Scientist: The target is acyl carrier protein from Bacillaceae.

Target sequence: MNRLEIEKKLQIAISNCLNVNIDFNQIGKEDNLFSLGLDSVQGIKLLVVIEEQFDIEFYDDEYSLENFKSIGSIINLIQSHVSSATPEI

Starting binder: SEEEEELELGKEKLLKLLVVIFKLQRIARKYAKSGDPEDEEISKKIREVIRNLLAIADKLIKYLDEDEVEEVVIEFIERKARKKKRKR

Modelled complex:
């Protein structure tokens, strides 16, 4: 699974599990999601959905608000855990 | 005192709920990886329970302000970091 596929799947997960409207065309990957209306519990809900959708398990020390504050940070974590048999560029 | 315990009760309930949610997530993932259709059914049922518990968490946070909710989430994260001795 490549980074673009991860990003699109993540955007769908954020839209589906959070009660805020986020225009992903208007935000950068390093923008703070908490400034866009994501609270800490919504972040936990997102982690639950991400682990389910990507079939991964984050390490306990990766559960931090710093790691989940932006789309870029989340994509980086997902990429480090994806063990898909189809490696790509 | 008991008054202090009561003031902390909302935060304690949310913390315990988050712990249960993630434990169930691990169980649901284990069943989903089995490849057995019966186990996949169990996994789907557990994920429904998780969604319901997340909805309860949303209701609990209405009785806490954002700082108190953040304190609970930080405490949850710190507990997980202290228990990460399986690997690494």
């Amino acid at each position: 699974m490549n980074r673009l596929e991860i990003e699109k799947k993540l955007q769908i997960a954020i839209s589906n599990c959070l009660n805020v409207n986020i225009d992903f065309n208007q935000i950068g990957k390093e923008d703070n999601l908490f400034s866009l209306g994501l609270d800490s519990v919504q972040g936990i809900k997102l982690l639950v959905v991400i682990e389910e959708q990507f079939d991964i398990e984050f390490y306990d020390d990766e559960y931090s608000l710093e790691n989940f504050k932006s789309i870029g940070s989340i994509i980086n974590l997902i990429q480090s855990h994806v063990s898909s048999a189809t490696p790509e560029i | 005192s008991e008054e202090e315990e009561e003031l902390e009760l909302g935060k304690e309930k949310l913390l315990k709920l988050l712990v249960v949610i993630f434990k169930l997530q691990r169980i649901a993932r284990k069943y989903a990886k089995s490849g057995d259709p019966e186990d996949e059914e169990i996994s789907k049922k557990i994920r429904e329970v998780i969604r319901n518990l997340l909805a309860i968490a949303d209701k609990l946070i209405k009785y806490l302000d954002e700082d108190e909710v953040e304190e609970v989430v930080i405490e949850f994260i710190e507990r997980k970091a202290r228990k990460k001795k399986r690997k690494r």

Colleague: Every structure and effect here comes from a computed assessment of the interface, not from measurement.

Scientist: What do the binder mutations R26->H and R88->A do?

Colleague: Predicted binding is weaker. In helix 1, R26 forms salt bridges with target E51 and E57 and hydrogen-bonds to target Y63, while loop residue R88 only grazes target D61. Shorter, mostly neutral histidine probably cannot replace those bridges, though the variant has no reliable pose to inspect.

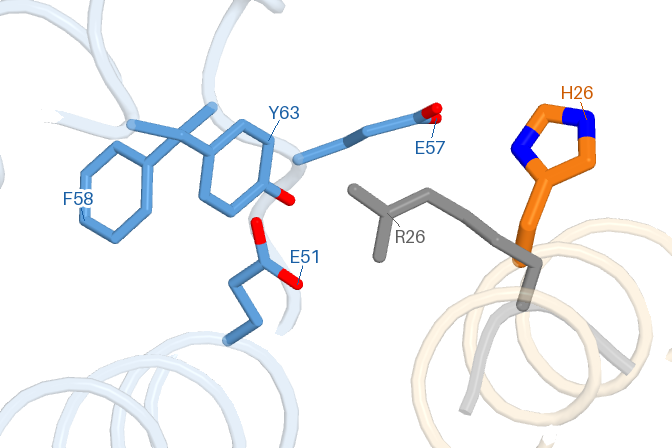
R26->H with target E51, E57, F58 and Y63; the old side chain is gray, the new one orange and target residues blue. These views use one predicted model apiece and draw its polar contacts as dashes; the text counts only contacts that most of the models share.

Scientist: What about A57->G and I61->Y in helix 2, with A81->L in helix 3?

Colleague: Together they are predicted to be damaging. I61 rests against target V41, while A57 and A81 merely brush target V41 and D60, respectively. Glycine may loosen the helix and the larger residues may crowd the interface, but the variant's placement is uncertain.

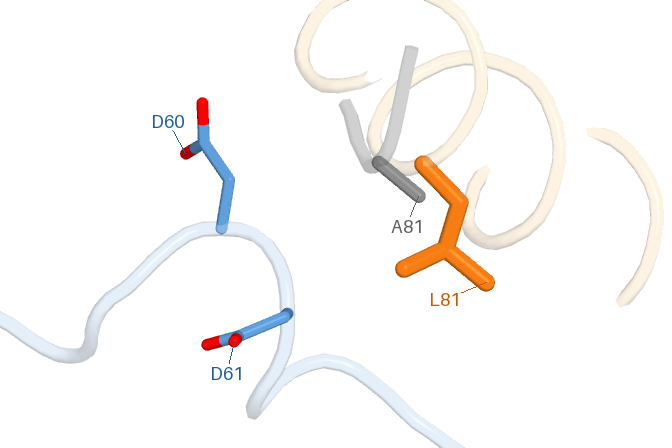
A81->L beside target D60 and D61.

Scientist: How do L54->D, I61->F and I77->D fare?

Colleague: They weaken predicted binding. Originally, L54 in helix 2 lies against target K45, I61 meets target V41, and I77 in helix 3 touches target Y63, S64 and L65. No dependable pose emerges, but two added negative charges plausibly suit this acidic target poorly.

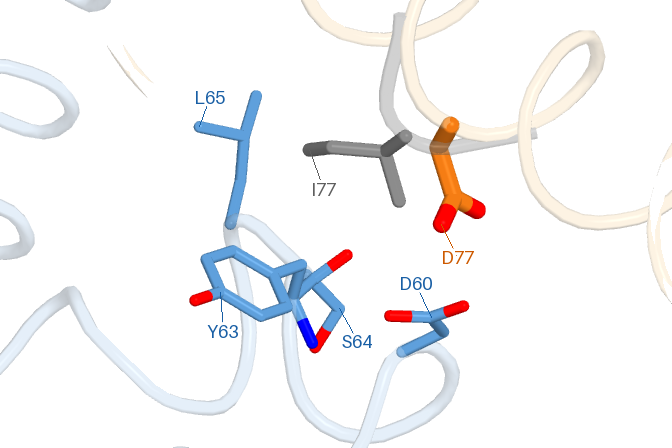
I77->D laid onto the baseline pose, with target D60, Y63, S64 and L65.

Scientist: And K33->Y with I77->T?

Colleague: This pair is predicted to be damaging. K33 in helix 1 hardly reaches target D55, and threonine offers less nonpolar surface where I77 meets target Y63, S64 and L65. Without a trustworthy pose, the cause stays open.

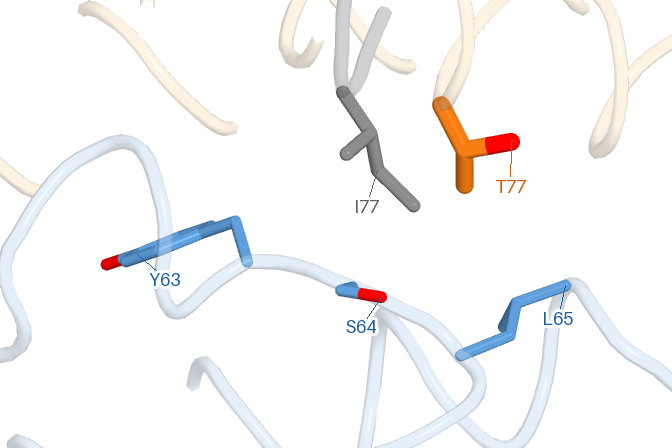
I77->T near target Y63, S64 and L65.

Scientist: What happens with I50->P, L54->G and K84->E?

Colleague: Predicted binding weakens. I50 skims target V48, L54 contacts target K45, and K84 in helix 3 leans on target D60. The new arrangement is unresolved, but proline and glycine could destabilize helix 2, and glutamate could repel that aspartate.

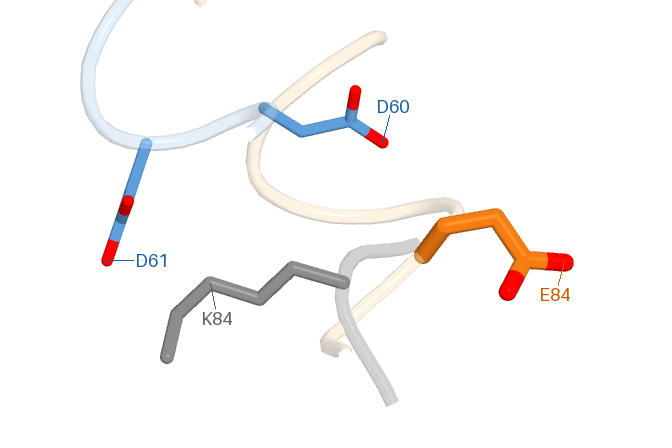
K84->E beside target D60 and D61.

Scientist: Suppose the mutations are D58->T, K80->L and K84->E?

Colleague: The variant is predicted to bind more weakly. It removes the charges behind two salt bridges, from binder D58 to target K45 and binder K80 to target D60, and reverses the charge of K84 near D60. Poorer charge matching is a reasonable inference, although no firm pose supports it.

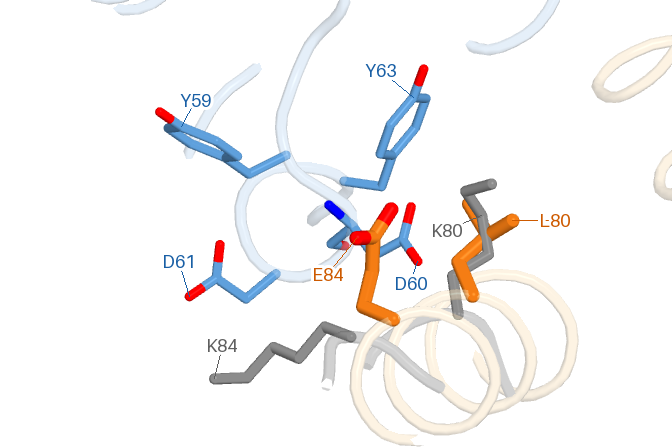
K80->L and K84->E laid onto the baseline pose, with target Y59, D60, D61 and Y63.

Scientist: What comes of R47->N, K83->M and K84->A?

Colleague: Weaker predicted binding. R47 in helix 2 forms a salt bridge with target E52, while K84 contacts target D60 and K83 just brushes it. Removing three positive charges may reduce attraction, though the new contacts cannot be assigned.

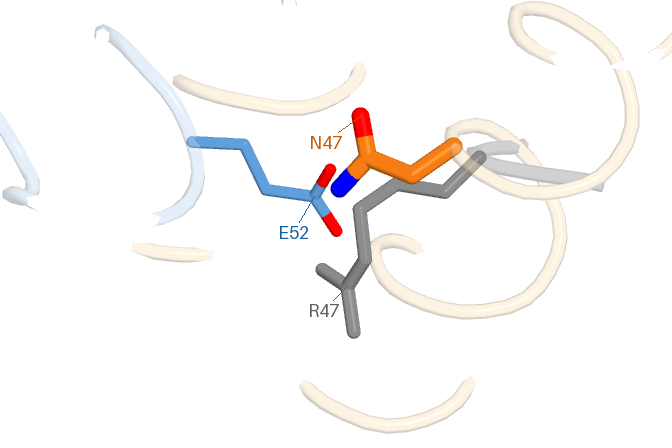
R47->N beside target E52.

Scientist: How about L54->I, K80->R and A81->L?

Colleague: These are predicted to be damaging. Position 54, beside target K45, stays hydrophobic, and position 80, paired with target D60, stays positive. Altered shape or extra bulk at 81 might matter, but the pose is uncertain and the contacts offer no clear explanation.

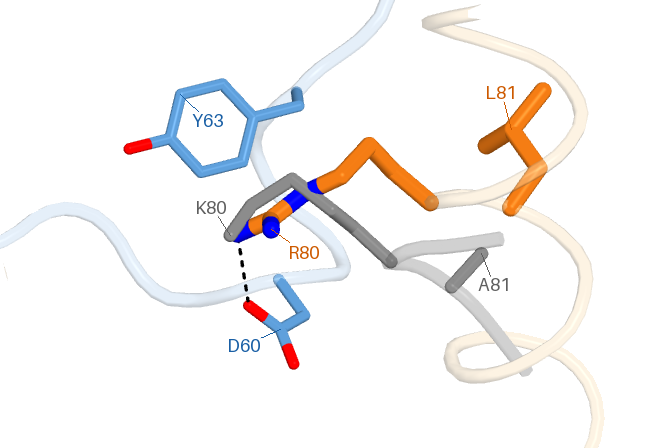
K80->R and A81->L near target D60 and Y63.

Scientist: And R26->S, I77->S and K83->E?

Colleague: Predicted binding is weaker, so the starting design remains the baseline. Serine cannot reproduce the R26 salt bridges to target E51 and E57, and E83 adds negative charge near target D60. With no reliable structure, I77->S cannot be judged separately.

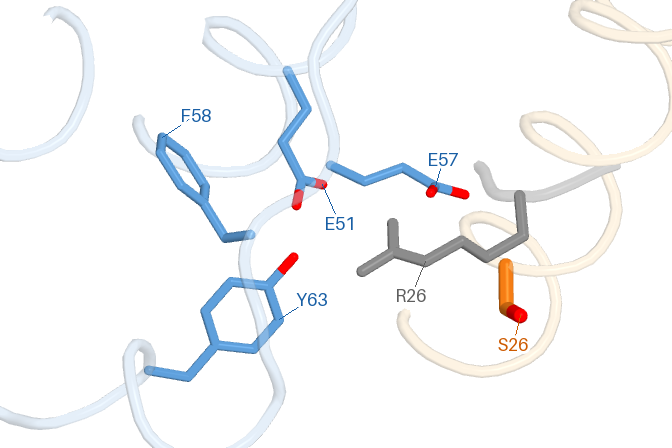
R26->S with target E51, E57, F58 and Y63.

Scientist: What does I77->S do alongside K84->S?

Colleague: Predicted binding is stronger, and both mutations enter the baseline. S77 hydrogen-bonds to the backbone of target Y63 and still touches S64, while S84 scarcely reaches target D60. Binder F22, V73 and F76 gain contacts with target D60, L65 and Y63, respectively. However, F22 leaves target V48, R26 loses its hydrogen bond to target Y63, and K80 loses its salt bridge. A smaller residue at 77 may let helix 3 settle differently, but neither mutation is isolated.

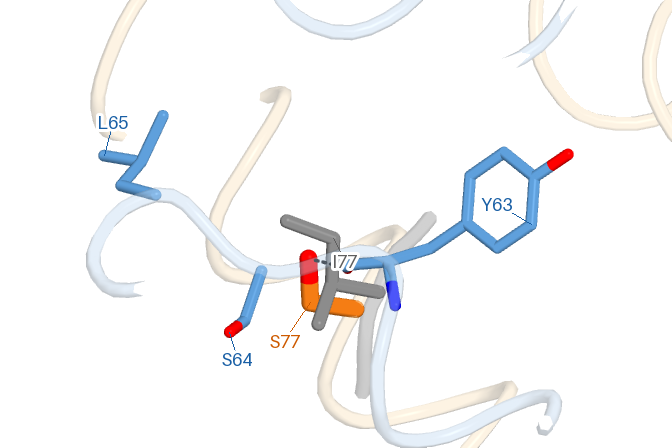
I77->S near target Y63, S64 and L65.

Scientist: What about L54->F alone?

Colleague: Predicted binding is much stronger, and F54 joins the baseline. Where leucine contacts only target K45, phenylalanine spans target V41, I44, K45 and V48. Its broad ring appears to cover this largely nonpolar helix face, outweighing the loss of a hydrogen bond from Q25 to the target V48 backbone and a salt bridge from R29 to target E57.

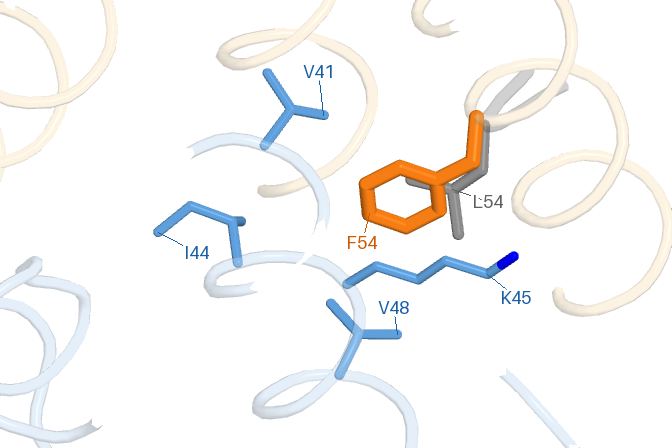
L54->F with target V41, I44, K45 and V48.

Scientist: How does F22->H in helix 1 compare?

Colleague: It is predicted to be tolerated, with no clear gain, so F22 stays. Histidine keeps the contact with target Y63 but not D60, while binder R29 shifts its packing from target D55 to E51 and I56. Either ring may be enough beside the tyrosine.

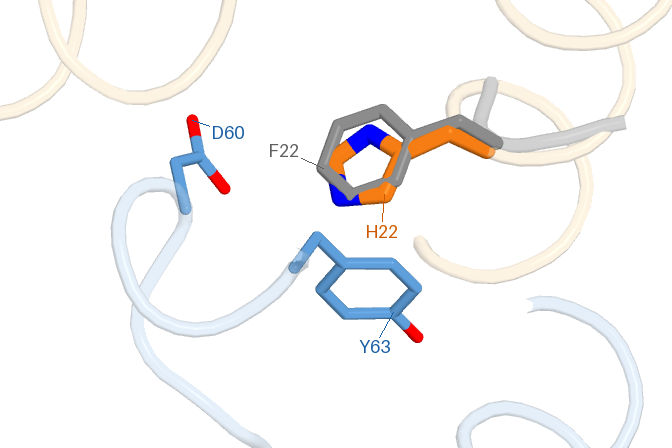
F22->H beside target D60 and Y63.

Scientist: And V19->F, L60->I and R79->E, one in each helix?

Colleague: Predicted binding is essentially unchanged, and the baseline stands. None of these positions steadily touches the target before or after, which probably explains the tolerance, although binder R29 picks up contacts with target E51 and I56.

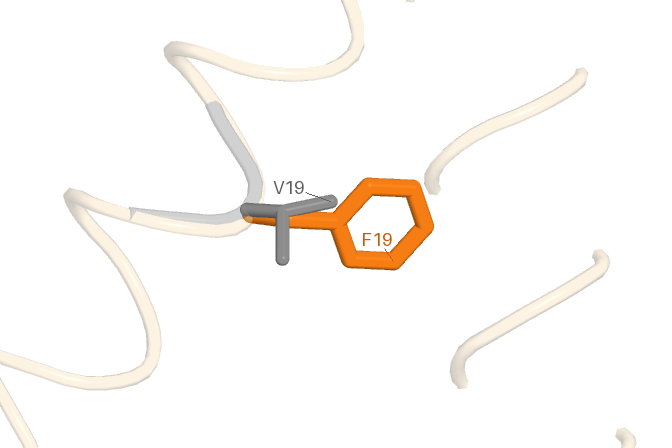
V19->F, with no target residue close enough to be drawn.

Scientist: What follows from R26->S, V69->I and R88->Q?

Colleague: Much weaker predicted binding. In this baseline, R26 bridges to target E51, E57 and D60 and hydrogen-bonds to the F58 backbone, while R88 touches target Y59 and pairs with D61. Neither replacement holds a steady contact. I69 gains packing against target V41, and R29 switches from target D55 to E51 and E57, but this apparently cannot offset losing both arginines.

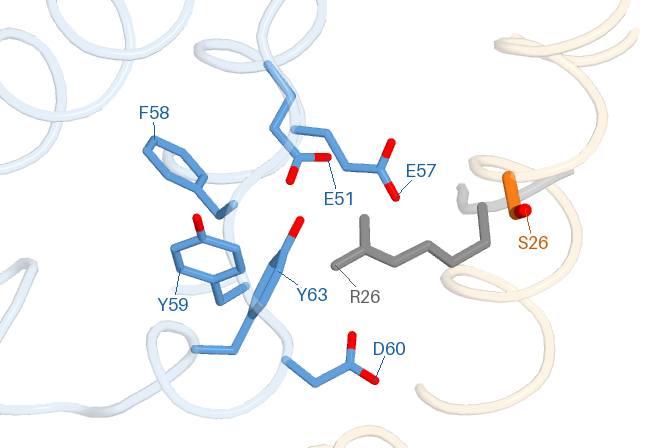
R26->S with target E51, E57, F58, Y59, D60 and Y63.

Scientist: What about I61->V with V69->I and E70->K?

Colleague: The combination is predicted to be advantageous and becomes the baseline. V61 retains contact with target V41. In helix 3, I69 sits against target S40, which valine only grazes, and K70 touches target L65 as glutamate does. Binder V73 loses target V41. Closer packing and a more positive binder could both help, but their contributions cannot be separated.

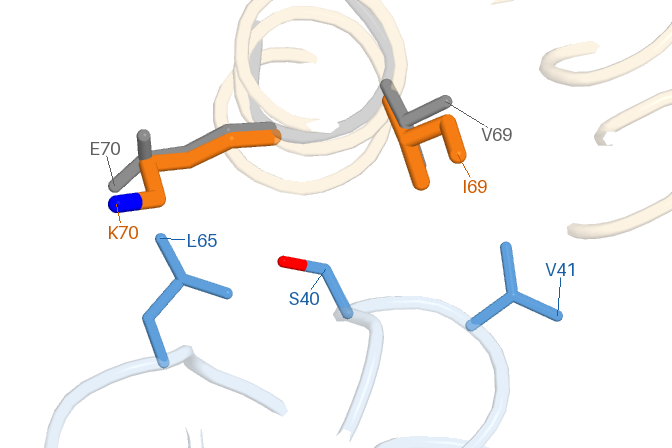
E70->K and V69->I near target S40, V41 and L65.

Scientist: What does I74->A do?

Colleague: It weakens predicted binding. I74 in helix 3 lies against target L65, and alanine makes no steady contact. Binder V73 regains target V41, but that seemingly does not make up for the missing hydrophobic contact.

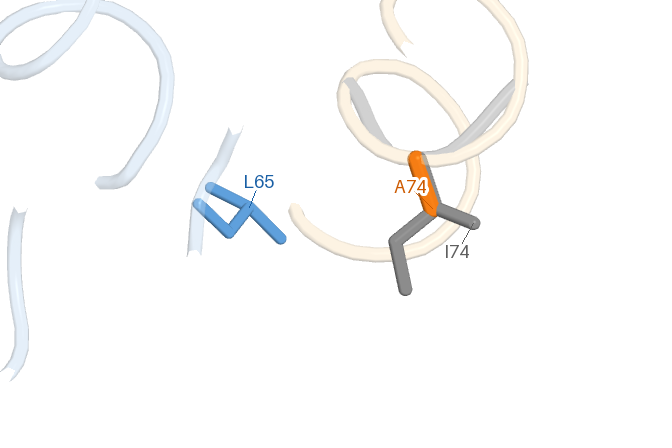
I74->A beside target L65.

Scientist: How do D58->N and V73->Q fare?

Colleague: They are predicted to be severely damaging. V73 nestles against target S40, I44 and L65; glutamine adds a hydrogen bond to S40 but loses I44. Binder K70 also loses target L65, although L18 picks up target I44. Position 58 has only marginal contact either way, so a polar group at 73 is the likelier cause, though it is not isolated.

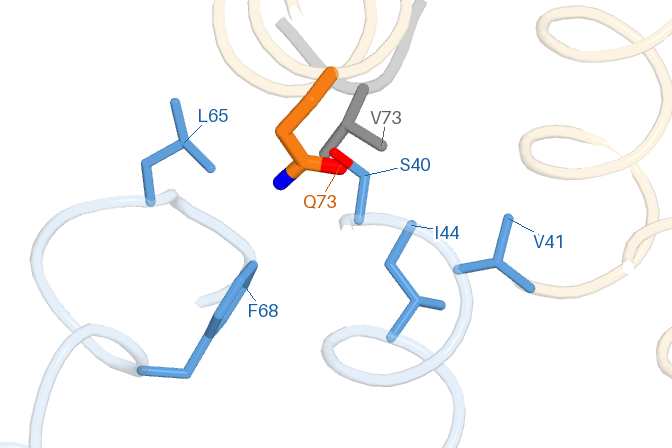
V73->Q with target S40, V41, I44, L65 and F68.

Scientist: And F54->I with K70->F?

Colleague: Predicted binding is far weaker. The variant gives up both the ring covering target V41, I44, K45 and V48 and the lysine beside target L65, and it cannot be placed reliably. Isoleucine may lack the ring's reach, though K70->F could contribute.

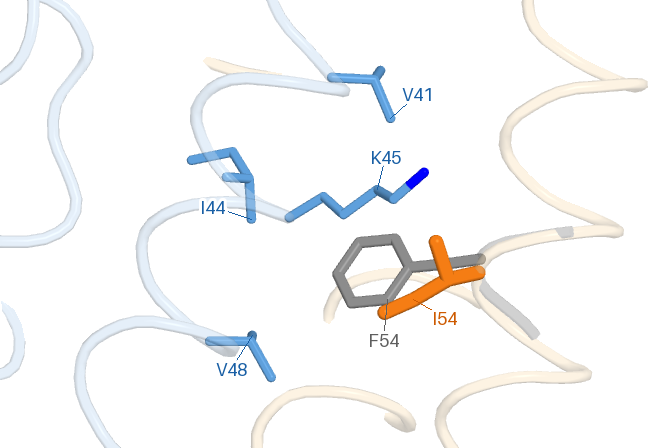
F54->I with target V41, I44, K45 and V48.

Scientist: What does F54->V do by itself?

Colleague: It is predicted to be highly damaging, so F54 stays. No convincing pose emerges, but valine is probably too small to span the target helix from V41 to V48. Together with the leucine and isoleucine variants, this suggests that hydrophobicity alone is not enough here.

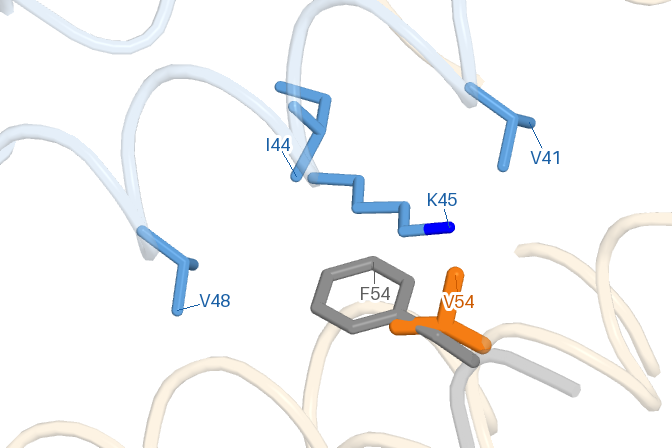
F54->V with target V41, I44, K45 and V48.

Scientist: Which design is best overall?

Colleague: The one carrying L54->F, I61->V, V69->I, E70->K, I77->S and K84->S. Its predicted binding is much stronger than the starting design's, and its interface is modelled with confidence.

Final binder: SEEEEELELGKEKLLKLLVVIFKLQRIARKYAKSGDPEDEEISKKIREVIRNLFAIADKLVKYLDEDEIKEVVIEFSERKARKSKRKR

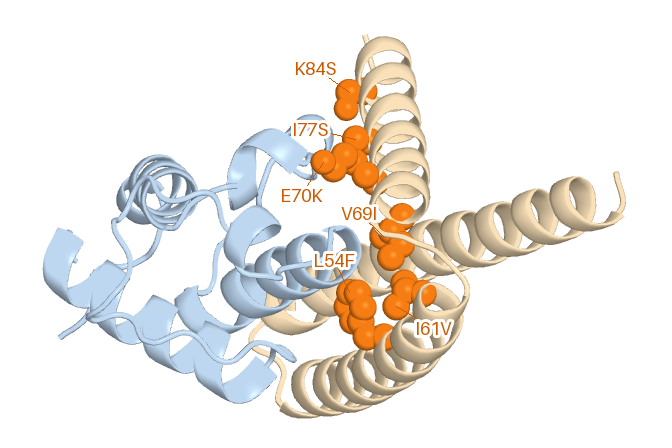
The final complex, with the target pale blue, the binder pale orange and side chains that differ from the start as orange spheres.

Scientist: So what does this target want from a binder?

Colleague: The predictions favor a hydrophobic center bordered by positive charge. The clearest preference is a broad aromatic side chain at binder position 54, covering target V41, I44, K45 and V48. Nonpolar V73, I74 and F76 extend that cover across target I44, L65 and Y63. Small, polar S77 reaches the target Y63 backbone, though its benefit appears only together with K84->S, and position 22 accepts phenylalanine or histidine.

At the acidic edge, the predictions favor arginine at binder position 26, facing target E51, E57 and D60, supported by binder R29, K33 and R47. They argue against shrinking 54 or 74 and, less directly because those mutations come in groups, against making 73 polar, removing R26, adding negative charge near the target's acidic residues, or putting proline or glycine into helix 2.